Engineer: What surface does this minibinder cover on its target, a bacterial acetyltransferase family protein?

The target sequence is: MWSLLESFYNEGHVVRAIYLDEEAVGFFMWVHEGRDKVSIWRFMVDAKHQNKGIGRVALKLAIEEIKQAPNIKQIEICYNPTNPVAKPFYSQFGFEEVGLDEDGEDMLAIIEL

The starting binder is: SRVYLVEVRTPSEFAEVLRRVMKRAGGRVTRRWYELIERLERLPDTPEALTRFLRENKKAQKEIFGEQSEELEFLA

Modelled complex:
């Protein structure tokens, strides 16, 4: 039997598949935290096919969708701080680094809306 | 070529997405991906079951997708 707390948390998770034409090539997972923040937990695009620009277009679409909720004031993403591609990739969307997460494992970056 | 996002509401829908991504990845997918898909396919096929599964398995998801997702996340 579910609890009120479980019901509340369960409604905050969103999953989106990323398609290129007829092929599923990745997915997003994001979580609503409180009333005004979305945190992107997963952003995965299949690297084996090496389609340049898919990740950029997909992230643009996700941000546009999140912005449809007018109360959202921050979008957060996390990435491995040692990944040399992540910082320049996310910064072009306006993400600015704010520090490591509580475990010291991932860099957190935020767009203020 | 057209890139677009598709809503995923239920465990079976998520399992199908993962299976399609696995096909494209070839032999780079771990045994844990197969186990994740099988677990999804055994759940009640409701949006609530998917949401609960994702929340309850957050750490396991990071371990399953971490290596693959780091290679998959940054195709700009």
């Amino acid at each position: 039997m579910w609890s009120l707390l479980e019901s509340f948390y369960n409604e905050g998770h969103v999953v989106r598949a990323i398609y290129l034409d007829e092929e599923a090539v990745g997915f997003f997972m994001w979580v609503h935290e409180g009333r005004d923040k979305v945190s992107i937990w997963r952003f995965m695009v299949d690297a084996k096919h090496q389609n340049k620009g898919i990740g950029r277009v997909a992230l643009k679409l996700a941000i546009e969708e999140i912005k449809q909720a007018p109360n959202i004031k921050q979008i957060e993403i996390c990435y491995n701080p040692t990944n040399p591609v992540a910082k320049p990739f996310y910064s072009q969307f306006g993400f600015e680094e704010v520090g490591l997460d509580e475990d010291g494992e991932d860099m957190l970056a935020i767009i203020e809306l | 070529s057209r890139v677009y996002l598709v809503e995923v509401r239920t465990p079976s829908e998520f399992a199908e997405v993962l299976r399609r991504v696995m096909k494209r990845a070839g032999g780079r997918v771990t045994r844990r991906w197969y186990e994740l898909i099988e677990r999804l396919e055994r759940l009640p096929d409701t949006p609530e079951a998917l949401t609960r599964f994702l929340r309850e398995n957050k750490k396991a998801q990071k371990e399953i997708f971490g290596e693959q997702s780091e290679e998959l996340e940054f195709l700009a």

Analyst: It covers several target strands and the helices and loops beside them. The binder's two strands pair with the target's backbone, around target A17 and Y19 on one side and V45 on the other. Its three helices lie across a hydrophobic patch that includes target F27, M29 and M44. All structures and outcomes here are computed, so experiments might show something different.

Engineer: Each step builds on the best design so far, the parent. What does V8W+R24N+R52H do?

Analyst: It is predicted to bind far worse. In the parent, binder V8 sits against target V15, R16 and A17, while binder R24 and R52 form salt bridges with target E23 and E6. The variant cannot be placed reliably, so crowding by tryptophan and lost charge pairs are only possible explanations.

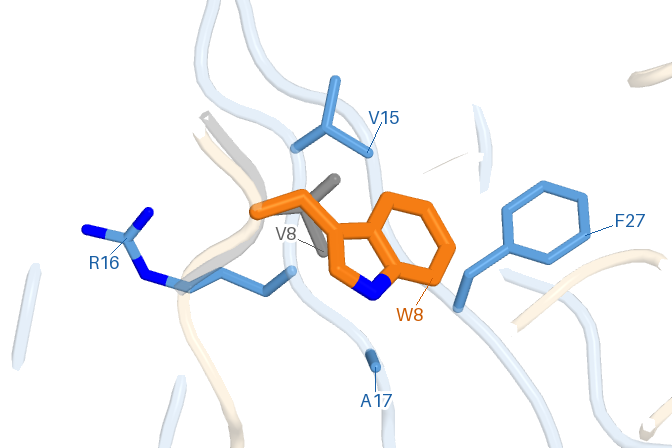
Binder change V8W is shown with the old side chain gray, the new one orange, and target V15, R16, A17 and F27 blue. These views use one predicted model apiece and draw its polar contacts as dashes; the text follows the consensus of the predictions, so the two can differ.

Engineer: And V21L+L72F?

Analyst: This is expected to be a stronger binder and becomes the parent. In the first helix, leucine keeps valine's contacts with target A24 and V25 and reaches G26. In the second strand, phenylalanine rests on target M44, where leucine meets V45 and D46. Either could improve hydrophobic packing.

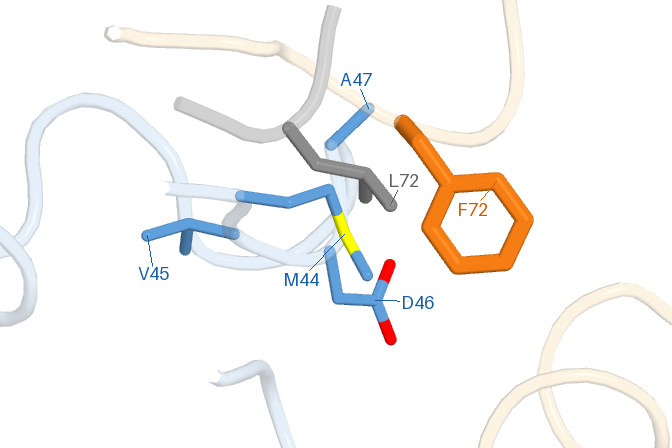
L72F is shown beside target M44, V45 and D46.

Engineer: What about S1E+E73L+F74E?

Analyst: Predicted binding is about the same, so the parent stays. Binder E1 settles against target L20, binder L73 adds packing with target Q50 and V85, and binder E74 forms a salt bridge with target R42. These extra contacts bring no evident benefit.

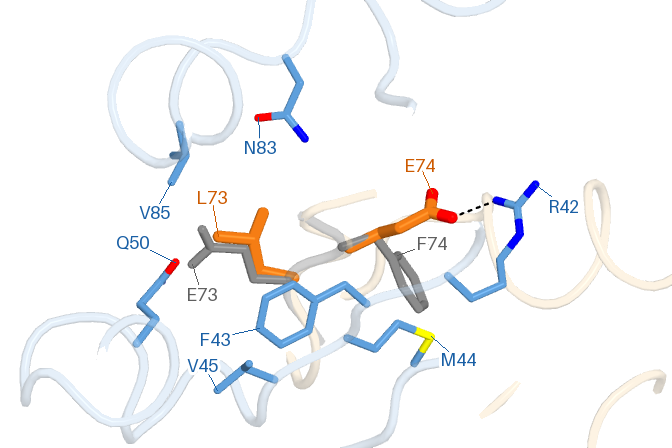
E73L+F74E is shown with target R42, M44, Q50 and V85.

Engineer: How does V3T+F65Y fare?

Analyst: It is expected to bind much like the parent. In the first strand, threonine keeps valine's contact with target V57 but loses I54. In the third helix, tyrosine stays on target F27 and adds M29 and R42. Neither change is kept.

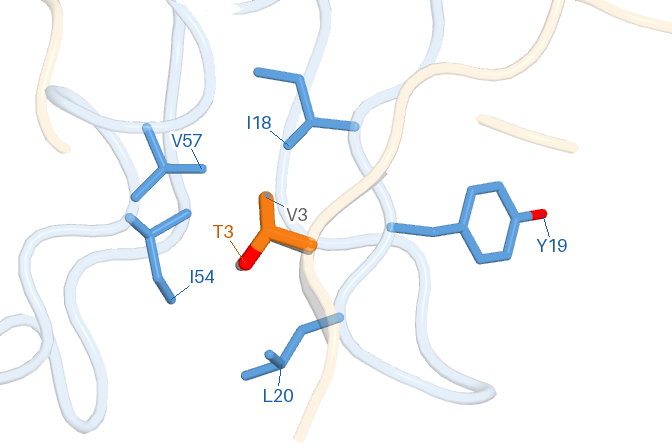
V3T is shown near target I54 and V57.

Engineer: What happens with L5M+L21Y+F72L?

Analyst: That is expected to be a far weaker binder. Methionine loses target I18, tyrosine leaves target A24, V25 and G26 for D46, and binder position 72 reverts to leucine. Tyrosine may be too bulky for its site, though the changes are not separated.

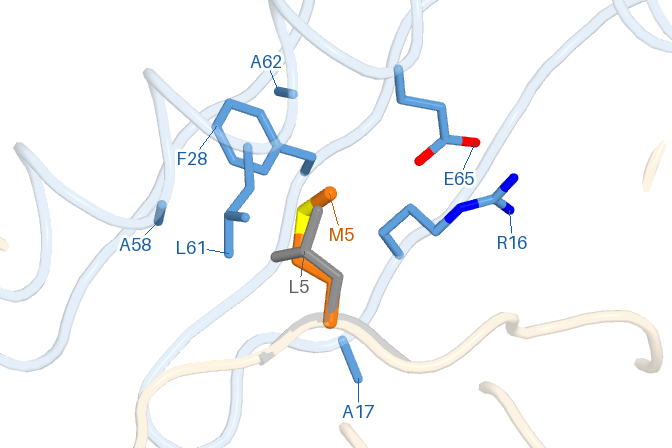
L5M is shown among target R16, F28, L61 and A62.

Engineer: And K62E+F65Y+A76G?

Analyst: Predicted binding hardly moves, and the parent stays. Binder position 62 trades a salt bridge with target D106 for one with R42, although its new negative charge remains near D106. Tyrosine still covers target F27. The terminal glycine loses alanine's packing on target F43 and I77 but keeps the backbone hydrogen bond to F43.

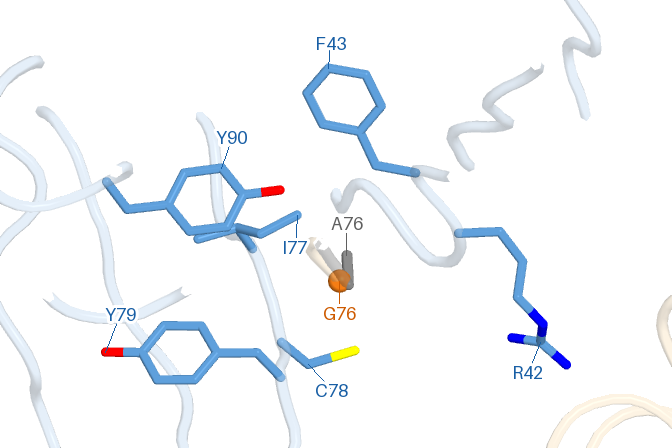
A76G is shown beside target F43 and I77.

Engineer: What does L5I+K58R+E70D do?

Analyst: It is predicted to bind about equally well and is not kept. Isoleucine holds target R16, F28 and L61 but loses I18 and A62. Arginine lies against target W41 as lysine does, and either acid at binder position 70 only grazes target A47.

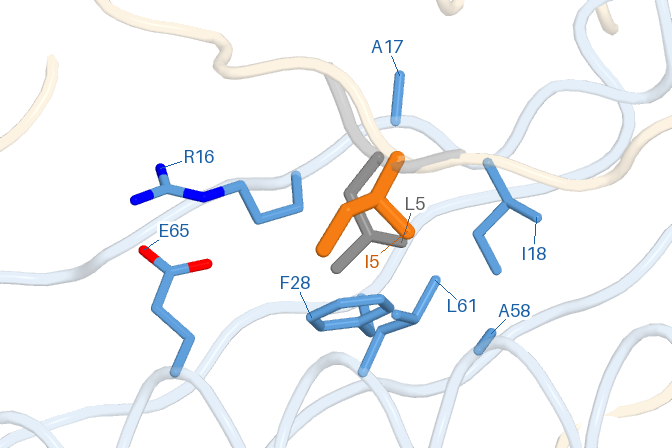
L5I is shown with target R16, I18, F28 and L61.

Engineer: How about E48K+E73R?

Analyst: Expected binding is similar, leaving the parent in place. Neither glutamate nor lysine at binder position 48 makes a lasting contact. Arginine keeps the backbone bond to target V45, which needs no particular side chain, and adds packing with Q50 and V85.

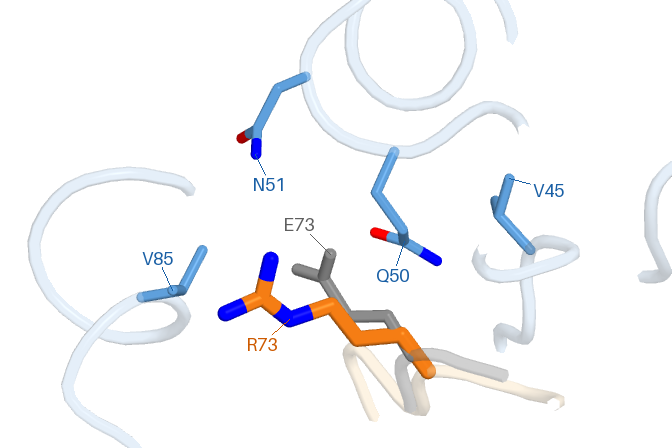
E73R is shown near target V45, Q50 and V85.

Engineer: And L21W+K58V+E70Y?

Analyst: This variant is predicted to bind worse. Tryptophan adds target F27 and D46 to leucine's contacts, but the binder shifts on the target. Valine loses target W41, and tyrosine only brushes target F43 and M44. The large ring may be displacing the binder, and the shorter side chain at 58 may also cost something.

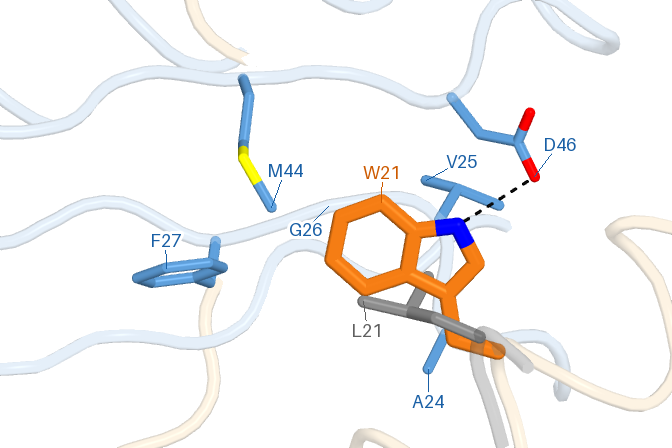
L21W is shown against target A24, V25, G26, F27 and D46.

Engineer: What comes of E7P+E48R?

Analyst: It is predicted to bind better, and both changes carry forward. Proline, ending the first strand, rests on target R16 as glutamate does. Arginine gives the previously unengaged binder position 48 a salt bridge with target E11, and nearby binder T51 gains a hydrogen bond to the backbone of target N10. That may anchor the third helix, though proline could also help by stiffening its segment.

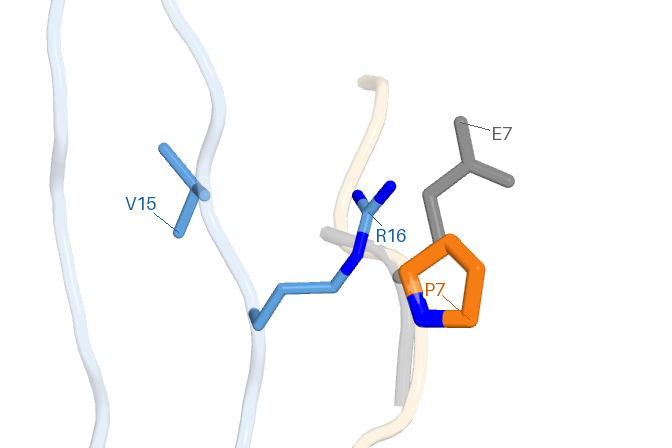
E7P is shown beside target V15 and R16.

Engineer: What about R2P+L21D?

Analyst: A far weaker binder is expected. Proline preserves the backbone pairing with target D21. Aspartate gives up leucine's packing on target V25, G26 and F27 and puts a negative charge near target D46, and the binder shifts. Lost packing and repulsion are the likeliest causes.

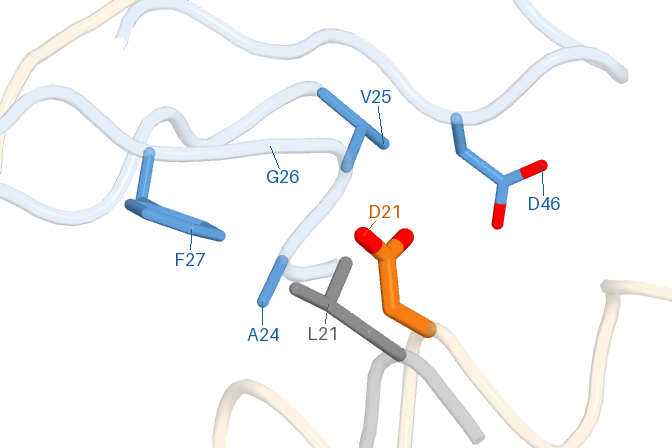
L21D is shown with target V25, G26, F27 and D46.

Engineer: And F14S+K62R+E73D?

Analyst: It is predicted to bind much worse. Binder F14, in the first helix, covers target V15, F27 and M29, whereas serine holds none of them. Arginine pairs with target E105 and D106 but approaches the positive R42, and aspartate loses target Q50. Removing the aromatic ring from the hydrophobic patch plausibly matters most.

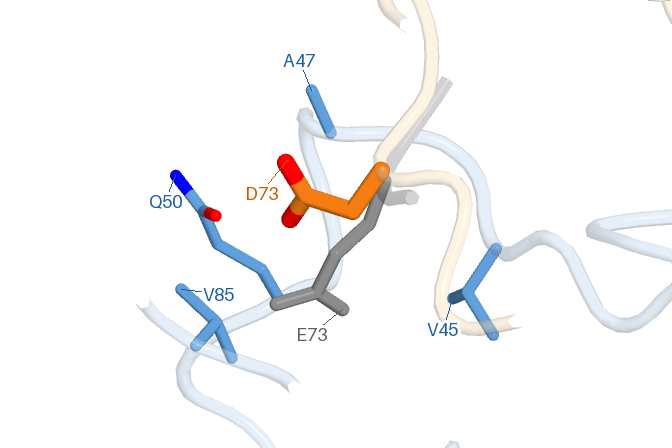
E73D is shown near target V45 and Q50.

Engineer: How does L54F+F65A fare?

Analyst: The pair is expected to make a weaker binder. Both sit in the third helix. Phenylalanine at 54 keeps target M29 and adds V15, while alanine at 65 no longer reaches target F27. Since tyrosine is tolerated at 65, losing the ring is a reasonable suspect.

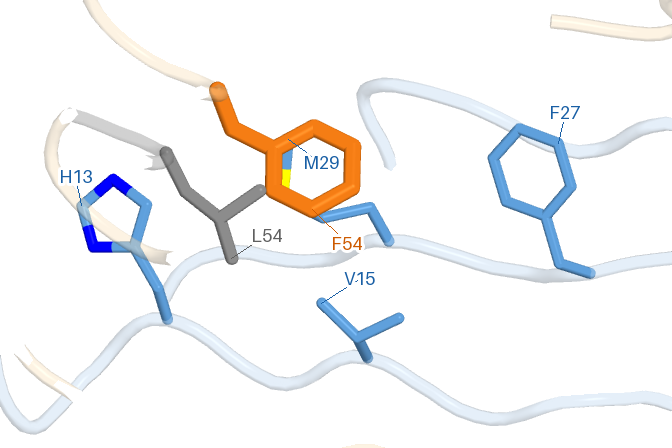
L54F is shown beside target V15 and M29.

Engineer: What does V6E+E73L do?

Analyst: Predicted binding is essentially unchanged, so neither is kept. Like valine, glutamate bonds to the backbone of target A17 and lies against Y19. Leucine keeps the backbone bond to target V45 and exchanges packing on Q50 for V45 and V85.

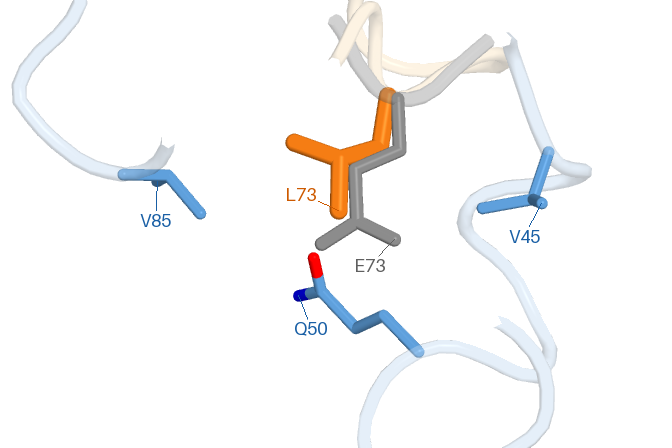
E73L is shown with target V45, Q50 and V85.

Engineer: And W33I+F72W?

Analyst: This one is predicted to bind worse. Binder W33, in the second helix, contacts target M44, and isoleucine loses that contact. Tryptophan at binder position 72 keeps target M44 but loses D46. The parent's rings may fit around that methionine better, with either change responsible.

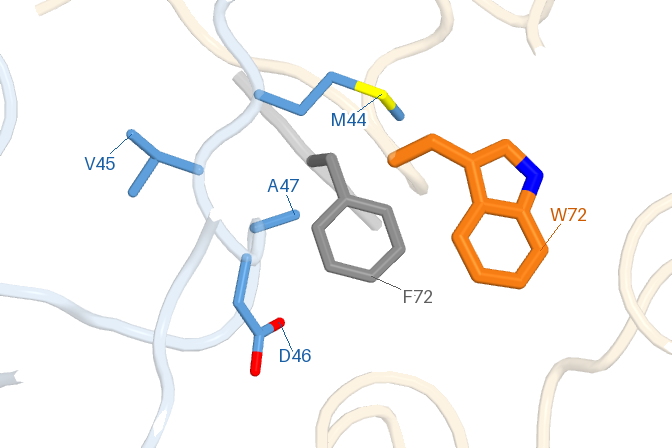
F72W is shown beside target M44 and D46.

Engineer: What happens with E71L+E73L+F74V?

Analyst: It is expected to be a stronger binder and becomes the parent. Binder L71 and L73 keep their backbone bonds to target A47 and V45, with L73 packing against target V85 instead of Q50. Binder V74 makes a backbone hydrogen bond to target N83, which phenylalanine only skims. E73L also appears in neutral steps, so the other changes, or the combination, may be what helps.

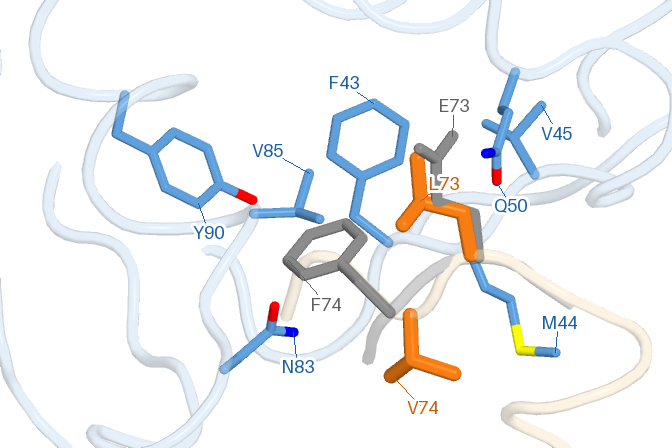
E73L+F74V is shown with target V45, Q50, N83 and V85.

Engineer: How about R20M+L54V?

Analyst: It is predicted to bind about as well, and the parent stays. Methionine keeps arginine's contact with target A24 and adds E23. Valine keeps leucine's contact with target M29 and adds W41. Preserved packing may explain the tolerance.

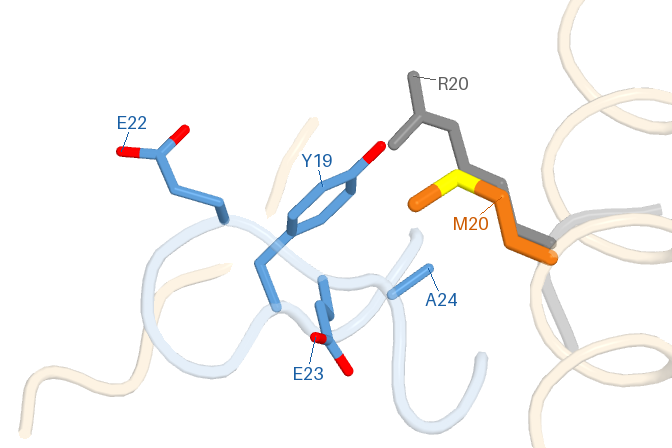
R20M is shown near target E23 and A24.

Engineer: And K58P+V74E?

Analyst: That is predicted to bind far worse. Proline loses lysine's packing on target W41 and its hydrogen bond with R42, and may distort the third helix. Glutamate keeps the bond to target N83 and touches M44. Because binder E74 is tolerated in an earlier step, proline is the likelier cause.

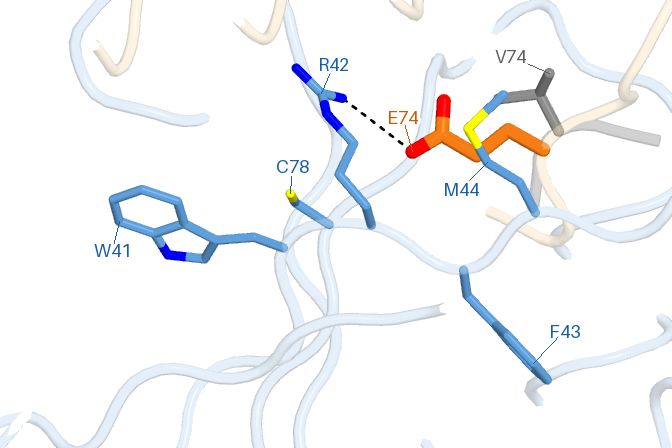
V74E is shown with target R42, F43 and M44.

Engineer: What does V6E+T51S do?

Analyst: Expected binding stays level, so the parent is retained. Glutamate again preserves the contacts with target A17 and Y19. Serine loses threonine's packing on target E11 and H13 but keeps the hydrogen bond to N10, as suits another hydroxyl side chain.

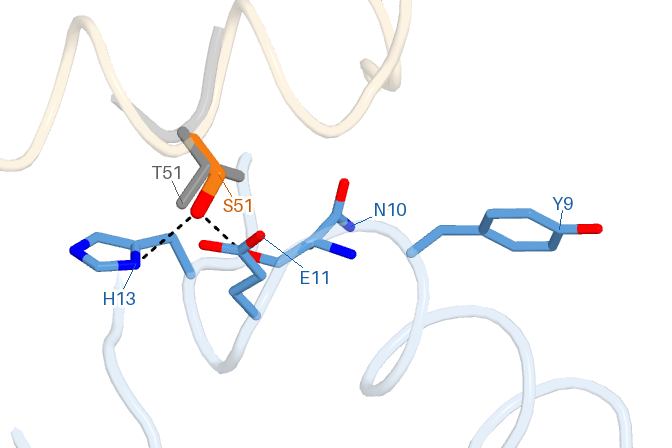
T51S is shown beside target N10, E11 and H13.

Engineer: Which design ranks highest overall?

Analyst: The one carrying E7P+V21L+E48R+E71L+L72F+E73L+F74V. It is predicted to bind far better than the start, and its interface is modelled with confidence.

Its sequence is: SRVYLVPVRTPSEFAEVLRRLMKRAGGRVTRRWYELIERLERLPDTPRALTRFLRENKKAQKEIFGEQSELFLVLA

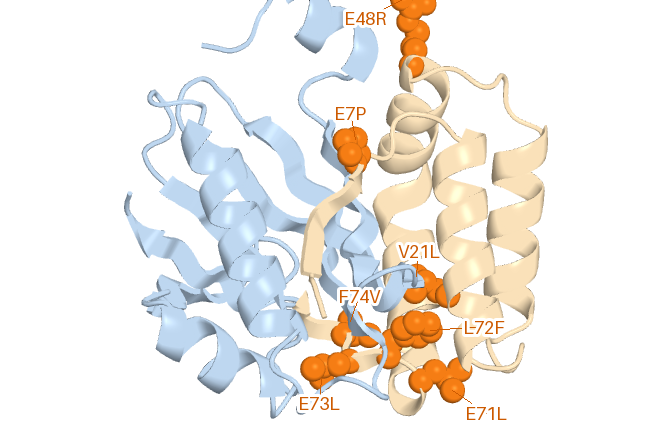
The final complex is shown with the target pale blue, the binder pale orange, and side chains that differ from the start as orange spheres.

Engineer: So what does this target want from a binder?

Analyst: The predictions favor two backbone-paired strands with hydrophobic helical packing between them. The first strand follows target V15 to D21, with binder L5 against target F28 and L61. The second follows target F43 to A47 and does best with leucine, phenylalanine, leucine and valine at binder positions 71 to 74.

In the helices, they favor aromatic rings at binder positions 14 and 65 over target F27, tryptophan at 33 on target M44, and leucine at 21 along target A24 to F27. Binder position 58 suits lysine or arginine, whose long chains can lie against target W41. Binder P7 and R48 are favored as a pair, although the salt bridge from R48 is absent in the final model. Binder positions 6, 20 and 73 accept varied chemistry.

They disfavor a bulky ring or an acid at binder position 21, smaller side chains at 14, 33 and 65, and proline or valine at 58. Each preference is inferred from changes made in groups, and added contacts alone do not reliably mean better predicted binding.